# Interface edits in a nanobody designed against a DUF1450 protein

The target was a DUF1450 domain-containing protein from Mycoplasmatota. Its site comprised one face of a helix, a neighbouring strand and the nearby loops.

Target sequence: MNEFKVCDICDAVNSESLIKRLKEIDVEAKIVVGCQGFCGIGATKPFVIVNGIPAIADTENEVIEKVKEMLNK

Starting binder, a 122-residue nanobody: QVQLQESGGGLVQAGGSLRLSCAVSGSSGIIFYDGWYRQAPGKQREFVASIFSDGSTDYRDSVKGRFTISRDNAKNTVYLQMNSLKPEDTAVYYCNAIIYDDDDYGYARDYWGQGTQVTVSS

Predicted starting complex, target first:
């Protein structure tokens, strides 16, 4: 069972867009929204935590591609 | 504890309408996201419609113009109005919500309902 952690308060993260796209990848994944402890990363770059491992890139599209690669999709 | 309960399913003829409800109990927290998903026998669960706390909505293309998601914050209830129903809409419909809980110090977690059957006969 995959788990995605999504920041909802980070300047560089669009949580609504990410959640929609993450659910397209795995509809049954657990989603946790919150960003304590990652403020430095999320100030400048979009990211999502995939099964405890950060997927970070310069754009949301690149983050989504990294997520797919990490899940072998 | 947090529970989601779907209701409003049933048997309806093609072209008919149903309104599904998803009532949230066991939480006083803000609902960040509500979504409706559906699963027909032998198929994967698929997205139908969603609404975020800011009111933004999204729909599966095949239901746009026929289905409308809405939320009544006073009742902690999300609705899916389903019009012009087709036999291919037959499925178990599941409510999904991402909810801030008082216990989680500003985190929101996702929950699923048990599902309600919708059957559309031709």

Structures and gains or losses in binding were all computed, not measured. Residues are numbered sequentially along each chain, not by an antibody scheme, and belong to the binder unless marked as the target's. Each mutant was compared with the parent sequence, the best design at that point.

(1) Tyr33→Arg + Ser56→Gly replaced a CDR1 ring lying against target Ile19 and Lys23 and a CDR2 serine hydrogen-bonded to target Glu16. Predicted binding went down sharply. No reliable complex emerged, possibly because arginine brought positive charge near target Lys23 while glycine removed a hydrogen-bonding hydroxyl.

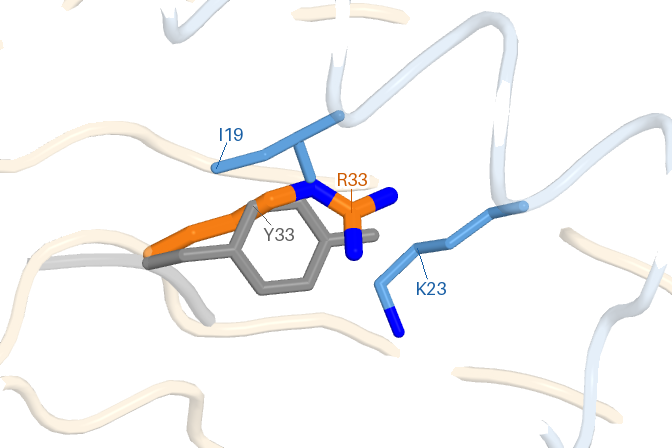
Tyr33→Arg overlaid on the parent pose near target Ile19 and Lys23, with the old side chain gray, the new one orange and target residues blue. Throughout, dashed lines are the polar contacts of just the one model drawn; the text counts only contacts that most of the models share.

(2) Asp58→Glu + Tyr107→Phe altered a CDR2 contact with target Lys20 and a CDR3 contact with target Gly34. The mutant was predicted to bind far less strongly. It could not be placed with confidence, leaving the cost of two such conservative edits unexplained.

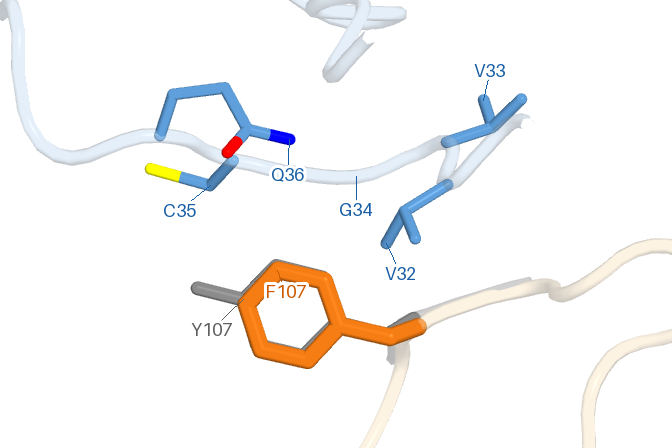
Tyr107→Phe beside target Val32 through Gln36.

(3) Phe52→Arg + Asn96→Glu + Tyr100→Gln + Tyr107→Val changed a CDR2 ring resting on target Glu16 and Ile19, CDR3 hydrogen bonds to target Lys23 and Asp8, and the contact with target Gly34. The modelled complex was much looser than the parent's. Its geometry was uncertain, but losing three aromatic rings plausibly removed too much packing surface.

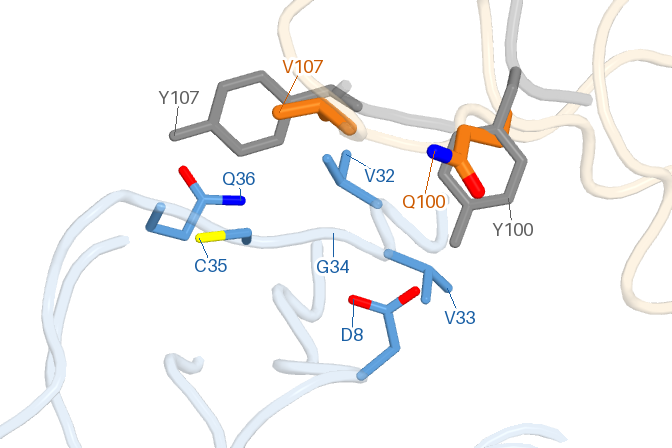
Tyr107→Val and Tyr100→Gln with target Asp8 and Val32 through Gln36.

(4) Ile30→Arg + Arg109→His changed a CDR1 residue without a stable contact and a CDR3 residue that grazed target Ile31 and Val32. Put simply, the binder was predicted to stick more tightly, and it became the parent sequence. His109 settled against target Val32, while Arg30 found no lasting partner. A compact ring may suit that hydrophobic strand residue, although neither edit was tested alone.

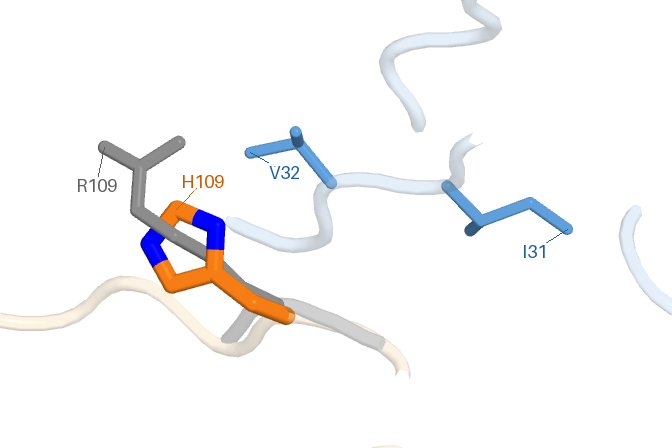
Arg109→His beside target Ile31 and Val32.

(5) Tyr33→Asp + Phe52→Lys + Asp54→Tyr + Asn96→Tyr altered the surface facing the target helix. Tyr33 and Asn96 had engaged target Lys23, Phe52 had covered target Glu16, Ile19 and Lys20, and Asp54 in CDR2 had sat near target Glu16. Against the parent sequence, the prediction was far worse. Of the new residues only Lys52 held a contact, with target Glu16. Ser56, Asp58 and Ile98 also lost contacts, suggesting a loosened grip that a new salt bridge from Asp110 to target Lys23 could not offset.

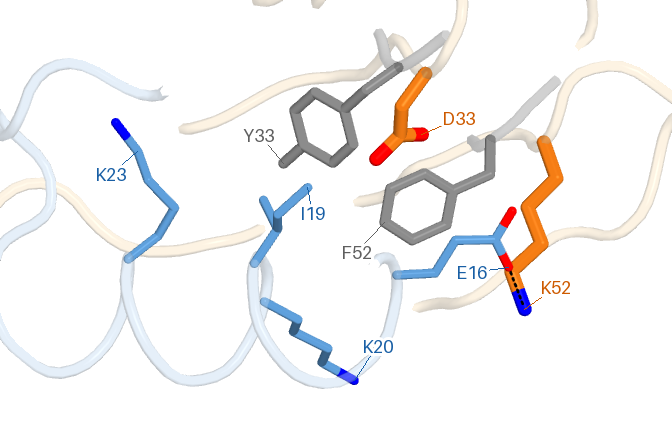
Phe52→Lys and Tyr33→Asp with target Glu16, Ile19, Lys20 and Lys23.

(6) Asp54→His + Ala108→Ser replaced the acid near target Glu16 and a CDR3 alanine paired through its backbone with target Val33. According to the model, the edits likely diminished binding. His54 only brushed target Glu16, while Ser108 added a hydrogen bond and packing to target Val33. Salt bridges to target Glu28 and Lys23 appeared elsewhere, but Asp110 lost its backbone pairing with target Ile31, and Tyr107 and His109 lost packing. A disturbed fit along the strand may have outweighed the gains.

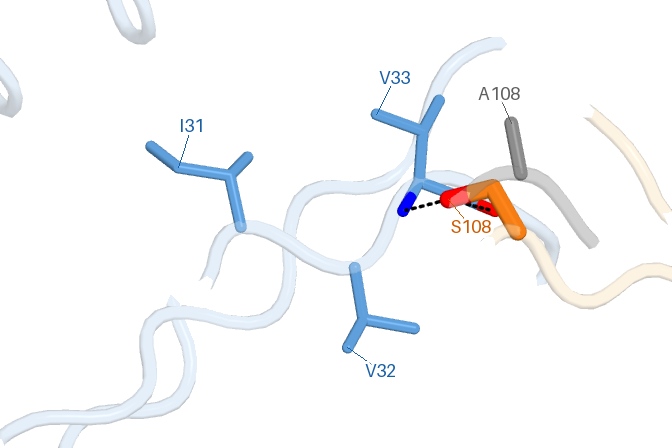
Ala108→Ser beside target Ile31, Val32 and Val33.

(7) Phe52→Glu + Asp54→Arg + Asp58→Lys + Ala108→Ile changed three CDR2 residues facing target Glu16, Ile19 and Lys20, and the alanine paired with target Val33. Computed binding fell steeply. No dependable pose was found. Burying a charge against target Ile19, placing lysine beside target Lys20 and crowding the strand were all possible causes.

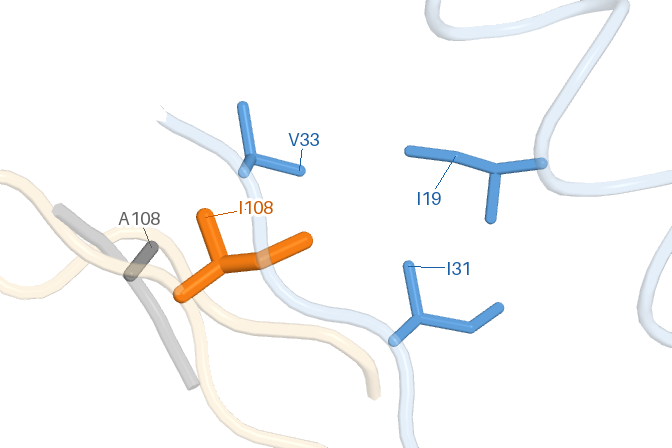
Ala108→Ile with target Ile19, Ile31 and Val33.

(8) Phe32→Ser + Asn96→Gln replaced a CDR1 ring spanning target Ile19 and Val33 and lengthened the amide bonded to target Lys23. The mutant was expected to bind much less strongly. Its placement was unresolved. Serine may have left the hydrophobic patch uncovered, or glutamine may have overreached the lysine.

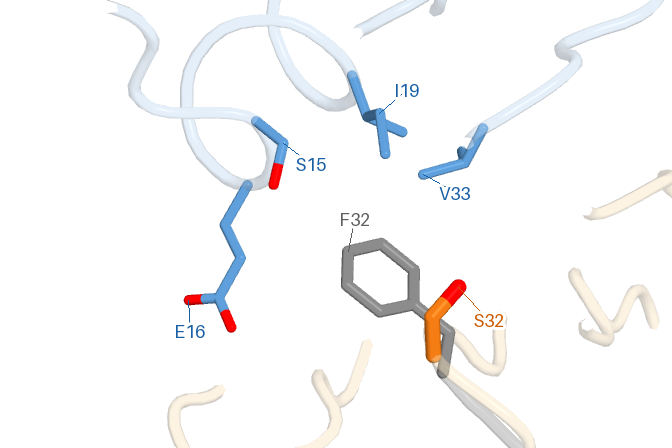
Phe32→Ser with target Ser15, Glu16, Ile19 and Val33.

(9) Asp54→Gly + His109→Arg removed the acid near target Glu16 and reverted the histidine lying on target Val32. The modelled complex was about as tight as the parent's, and the edits were not kept. Gly54 made no stable contact, and Arg109 again only skimmed the strand. Relief of charge repulsion may have balanced lost packing, or both effects were small.

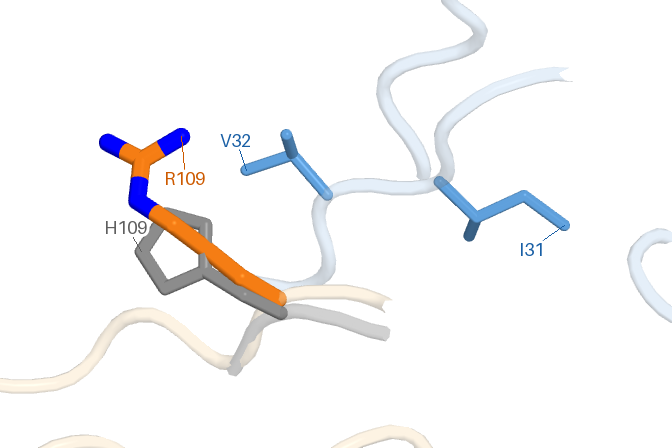
His109→Arg beside target Ile31 and Val32.

(10) Ser56→His + Asp110→Tyr replaced the serine bonded to target Glu16 and a CDR3 aspartate that lay against target Lys30 and Ile31 and bonded to the latter's backbone. In short, the binder was predicted to stick far less tightly. No convincing arrangement resulted, perhaps because bulky rings did not fit where small polar groups had sat.

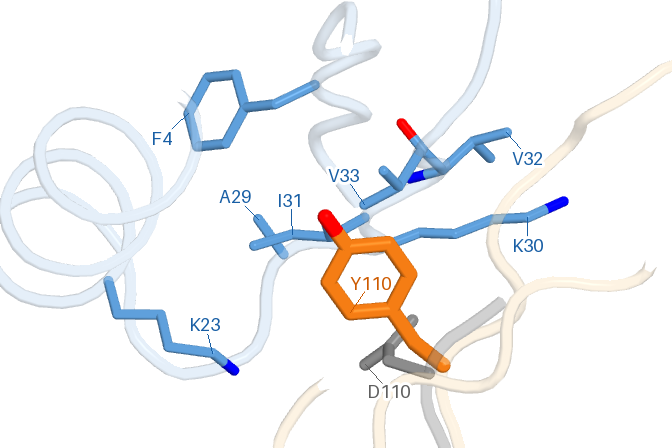
Asp110→Tyr overlaid on the parent pose near target Lys23, Lys30 and Ile31.

(11) Tyr33→Asp + Ser56→Pro + Ile98→Ser + Tyr107→Glu altered the partners of target Lys23 and Glu16, a CDR3 isoleucine touching target Ile19 and Ile31, and the ring on target Val32 and Gly34. The computed result was far worse than for the parent sequence. The binding mode was undetermined, though trading large packing groups for polar ones probably suited the hydrophobic surface poorly.

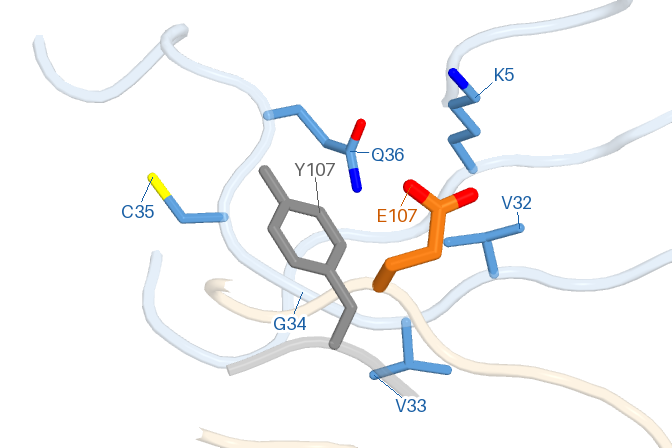
Tyr107→Glu overlaid on the parent pose near target Lys5 and Val32 through Gln36.

(12) Asp54→Asn + Tyr107→Ile changed the acid near target Glu16 and the ring on target Val32 and Gly34. The model indicated little effect on binding, and the parent sequence was retained. Asn54 bonded to target Glu16 in place of Ser56, and Ile107 rested on target Gly34 and Gln36. Contacts appeared to have been exchanged rather than added.

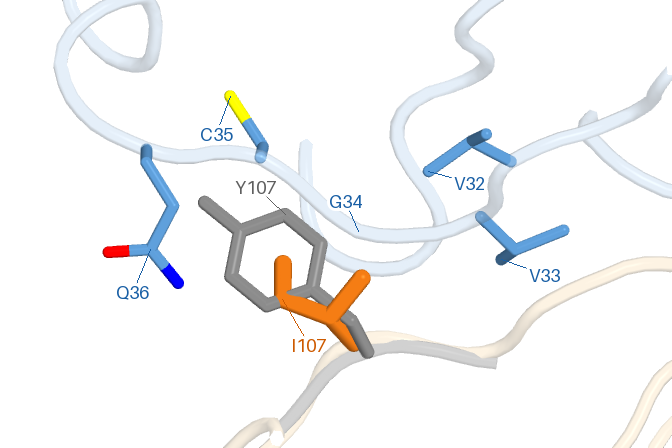
Tyr107→Ile beside target Val32 through Gln36.

(13) Gly106→Tyr + Tyr107→Arg changed a CDR3 glycine that scarcely reached target Val33 and Gly34, and the ring on target Val32 and Gly34. Predicted binding went down. Tyr106 formed a backbone hydrogen bond with target Cys35, but Arg107 held only target Val32. Losing cover over target Gly34 may have cost more than the bond returned.

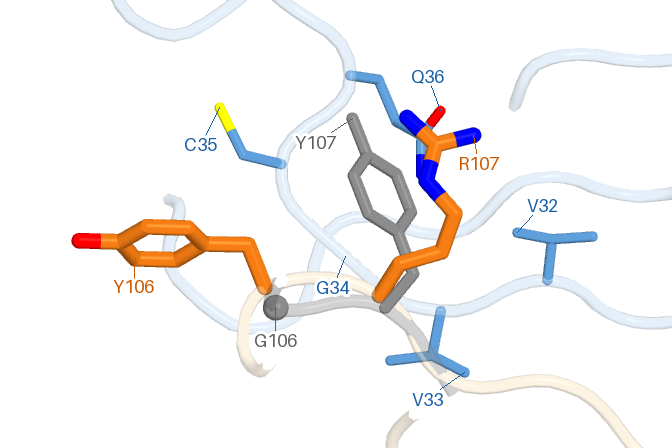
Tyr107→Arg and Gly106→Tyr beside target Val32 through Gln36.

(14) Ile98→Thr + Tyr107→Phe altered the residues lying on target Ile19 and Ile31 and on target Val32 and Gly34. The mutant was predicted to bind far more weakly. It had no well-defined pose. Threonine may have underfilled the space between helix and strand, but Phe107 had also appeared in mutant 2, so either edit could have been responsible.

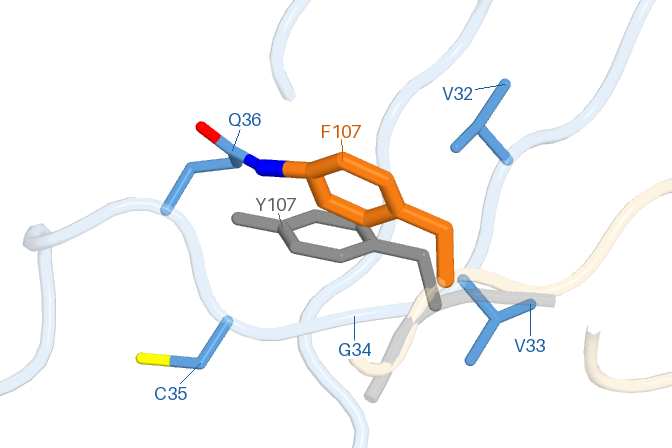
Tyr107→Phe with target Val32 through Gln36.

(15) Tyr33→Leu + Tyr107→Trp replaced the tyrosines against target Lys23 and against target Val32 and Gly34. The complex was expected to be much looser than the parent's. No trustworthy structure was obtained. Leucine lacks a flat face for the lysine's side chain, and tryptophan may have been too large.

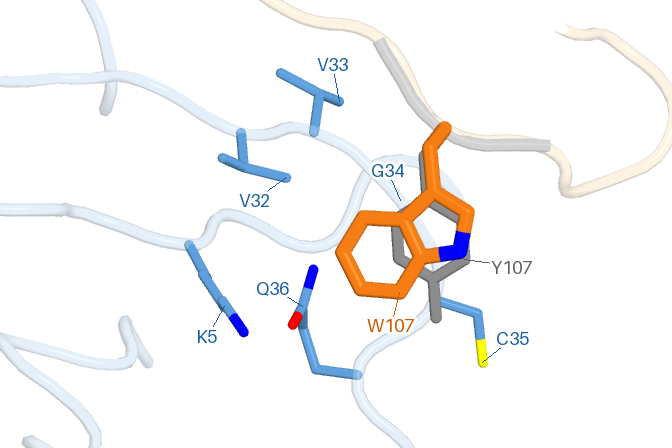
Tyr107→Trp with target Lys5 and Val32 through Gln36.

(16) Asp34→Val + Asp54→Ser removed a CDR1 acid without a stable contact and the acid near target Glu16. The binder was predicted to stick more tightly and became the parent sequence. Ser54 took over the hydrogen bond to target Glu16 from Ser56, Val34 made no lasting contact, and Phe32 lost touch with target Val33. Relieving repulsion plausibly helped, but other mutants lacking Asp54 had not improved, so either their accompanying edits masked a benefit or serine or Val34 mattered specifically.

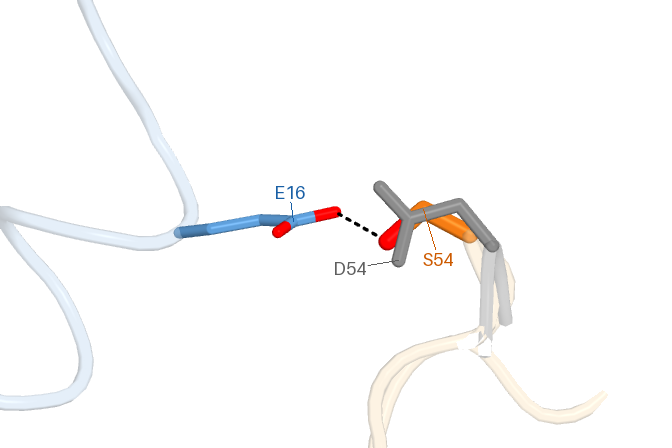
Asp54→Ser beside target Glu16.

(17) Phe32→Tyr + Asp101→Glu + Asp103→Glu + Tyr105→Pro changed the ring on target Ile19 and three CDR3 residues without stable contacts. Relative to the parent sequence the prediction was better, and all four edits were carried forward. Tyr32 covered target Ile19 and Val33 and hydrogen-bonded to target Ser15. Asp110 gained a salt bridge to target Lys23 and lost one bond to target Ile31, keeping its backbone pairing. The added hydroxyl was the most visible explanation, although the other edits, still without contacts, may have shaped the loop.

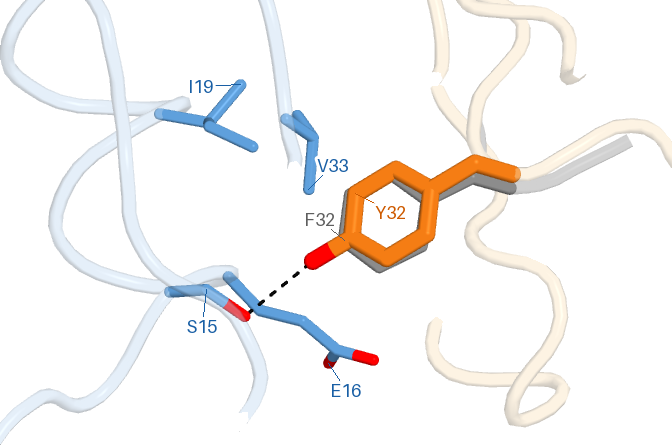
Phe32→Tyr with target Ser15, Glu16, Ile19 and Val33.

(18) Tyr32→Gln + Tyr33→Asp + Phe52→Leu + Ile98→Leu changed the ring on target Lys23 and all three residues surrounding target Ile19. By the model's account, binding was likely much diminished. The binder could not be positioned reliably, consistent with the loss of three rings from the helix face.

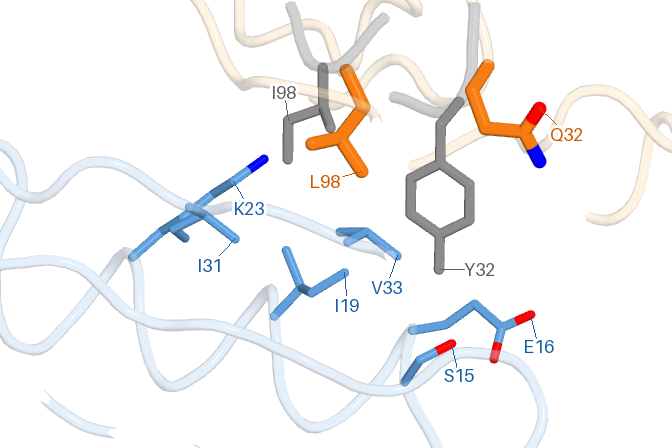
Ile98→Leu and Tyr32→Gln with target Ser15, Ile19, Ile31 and Val33.

(19) Tyr33→Phe + Ala108→Ser altered the ring on target Lys23 and the alanine paired with target Val33. Predicted binding dropped sharply. Phe33 kept its contact, and Ser108 again added a bond and packing to target Val33. Despite gains at Tyr100 and Asp110, Ile98 left target Ile19, His109 left target Val32, and Asp110 lost its backbone pairing with target Ile31. The last two losses echoed mutant 6, suggesting that Ser108 shifted CDR3, although the missing Tyr33 hydroxyl may also have mattered.

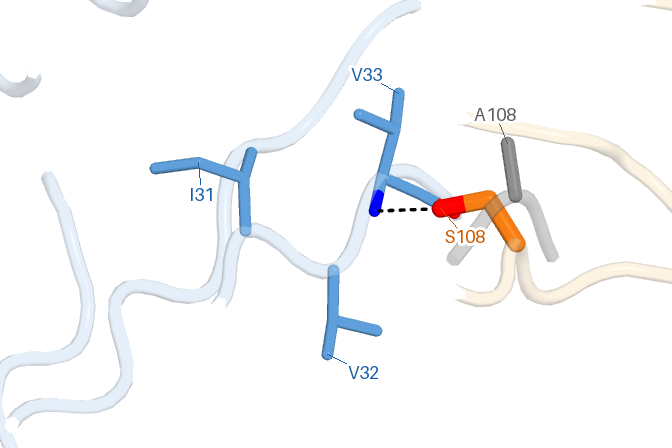
Ala108→Ser with target Ile31, Val32 and Val33.

The best design was mutant 17, carrying Ile30→Arg + Phe32→Tyr + Asp34→Val + Asp54→Ser + Asp101→Glu + Asp103→Glu + Tyr105→Pro + Arg109→His. Its predicted binding was far better than that of the starting design, and its interface was modelled with confidence.

Final sequence: QVQLQESGGGLVQAGGSLRLSCAVSGSSGRIYYVGWYRQAPGKQREFVASIFSSGSTDYRDSVKGRFTISRDNAKNTVYLQMNSLKPEDTAVYYCNAIIYEDEDPGYAHDYWGQGTQVTVSS

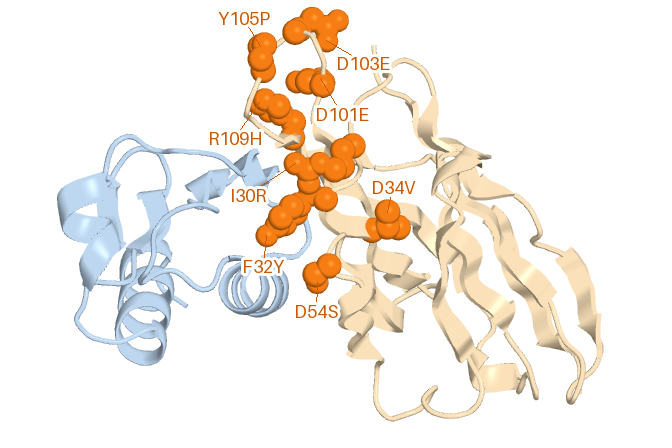
The final complex, with the target pale blue, the binder pale orange and side chains that differ from the start as orange spheres.

Overall, the predictions favored a binder that held the target's helix and strand together. On the helix, they favored aromatic rings at positions 32 and 52 and isoleucine at 98 around target Ile19, with Tyr33, Asn96 and Asp110 engaging target Lys23. At the polar rim, hydroxyl groups at 32 and 54 met target Ser15 and Glu16. Along the strand, they favored backbone pairing through a small Ala108 and through Asp110, with His109 on target Val32 and tyrosine, or possibly isoleucine, at 107 over target Gly34. Tyr100 bonded to target Asp8, and framework Tyr37 and Trp112, never edited, covered target Val27.

Because every mutant combined edits, these preferences remained inferences. The predictions weighed against small or charged replacements for the central packing residues, an acid beside target Glu16, and larger side chains at 108 or 110. Extra hydrogen bonds and salt bridges did not appear to repay the loss of hydrophobic packing or backbone pairing.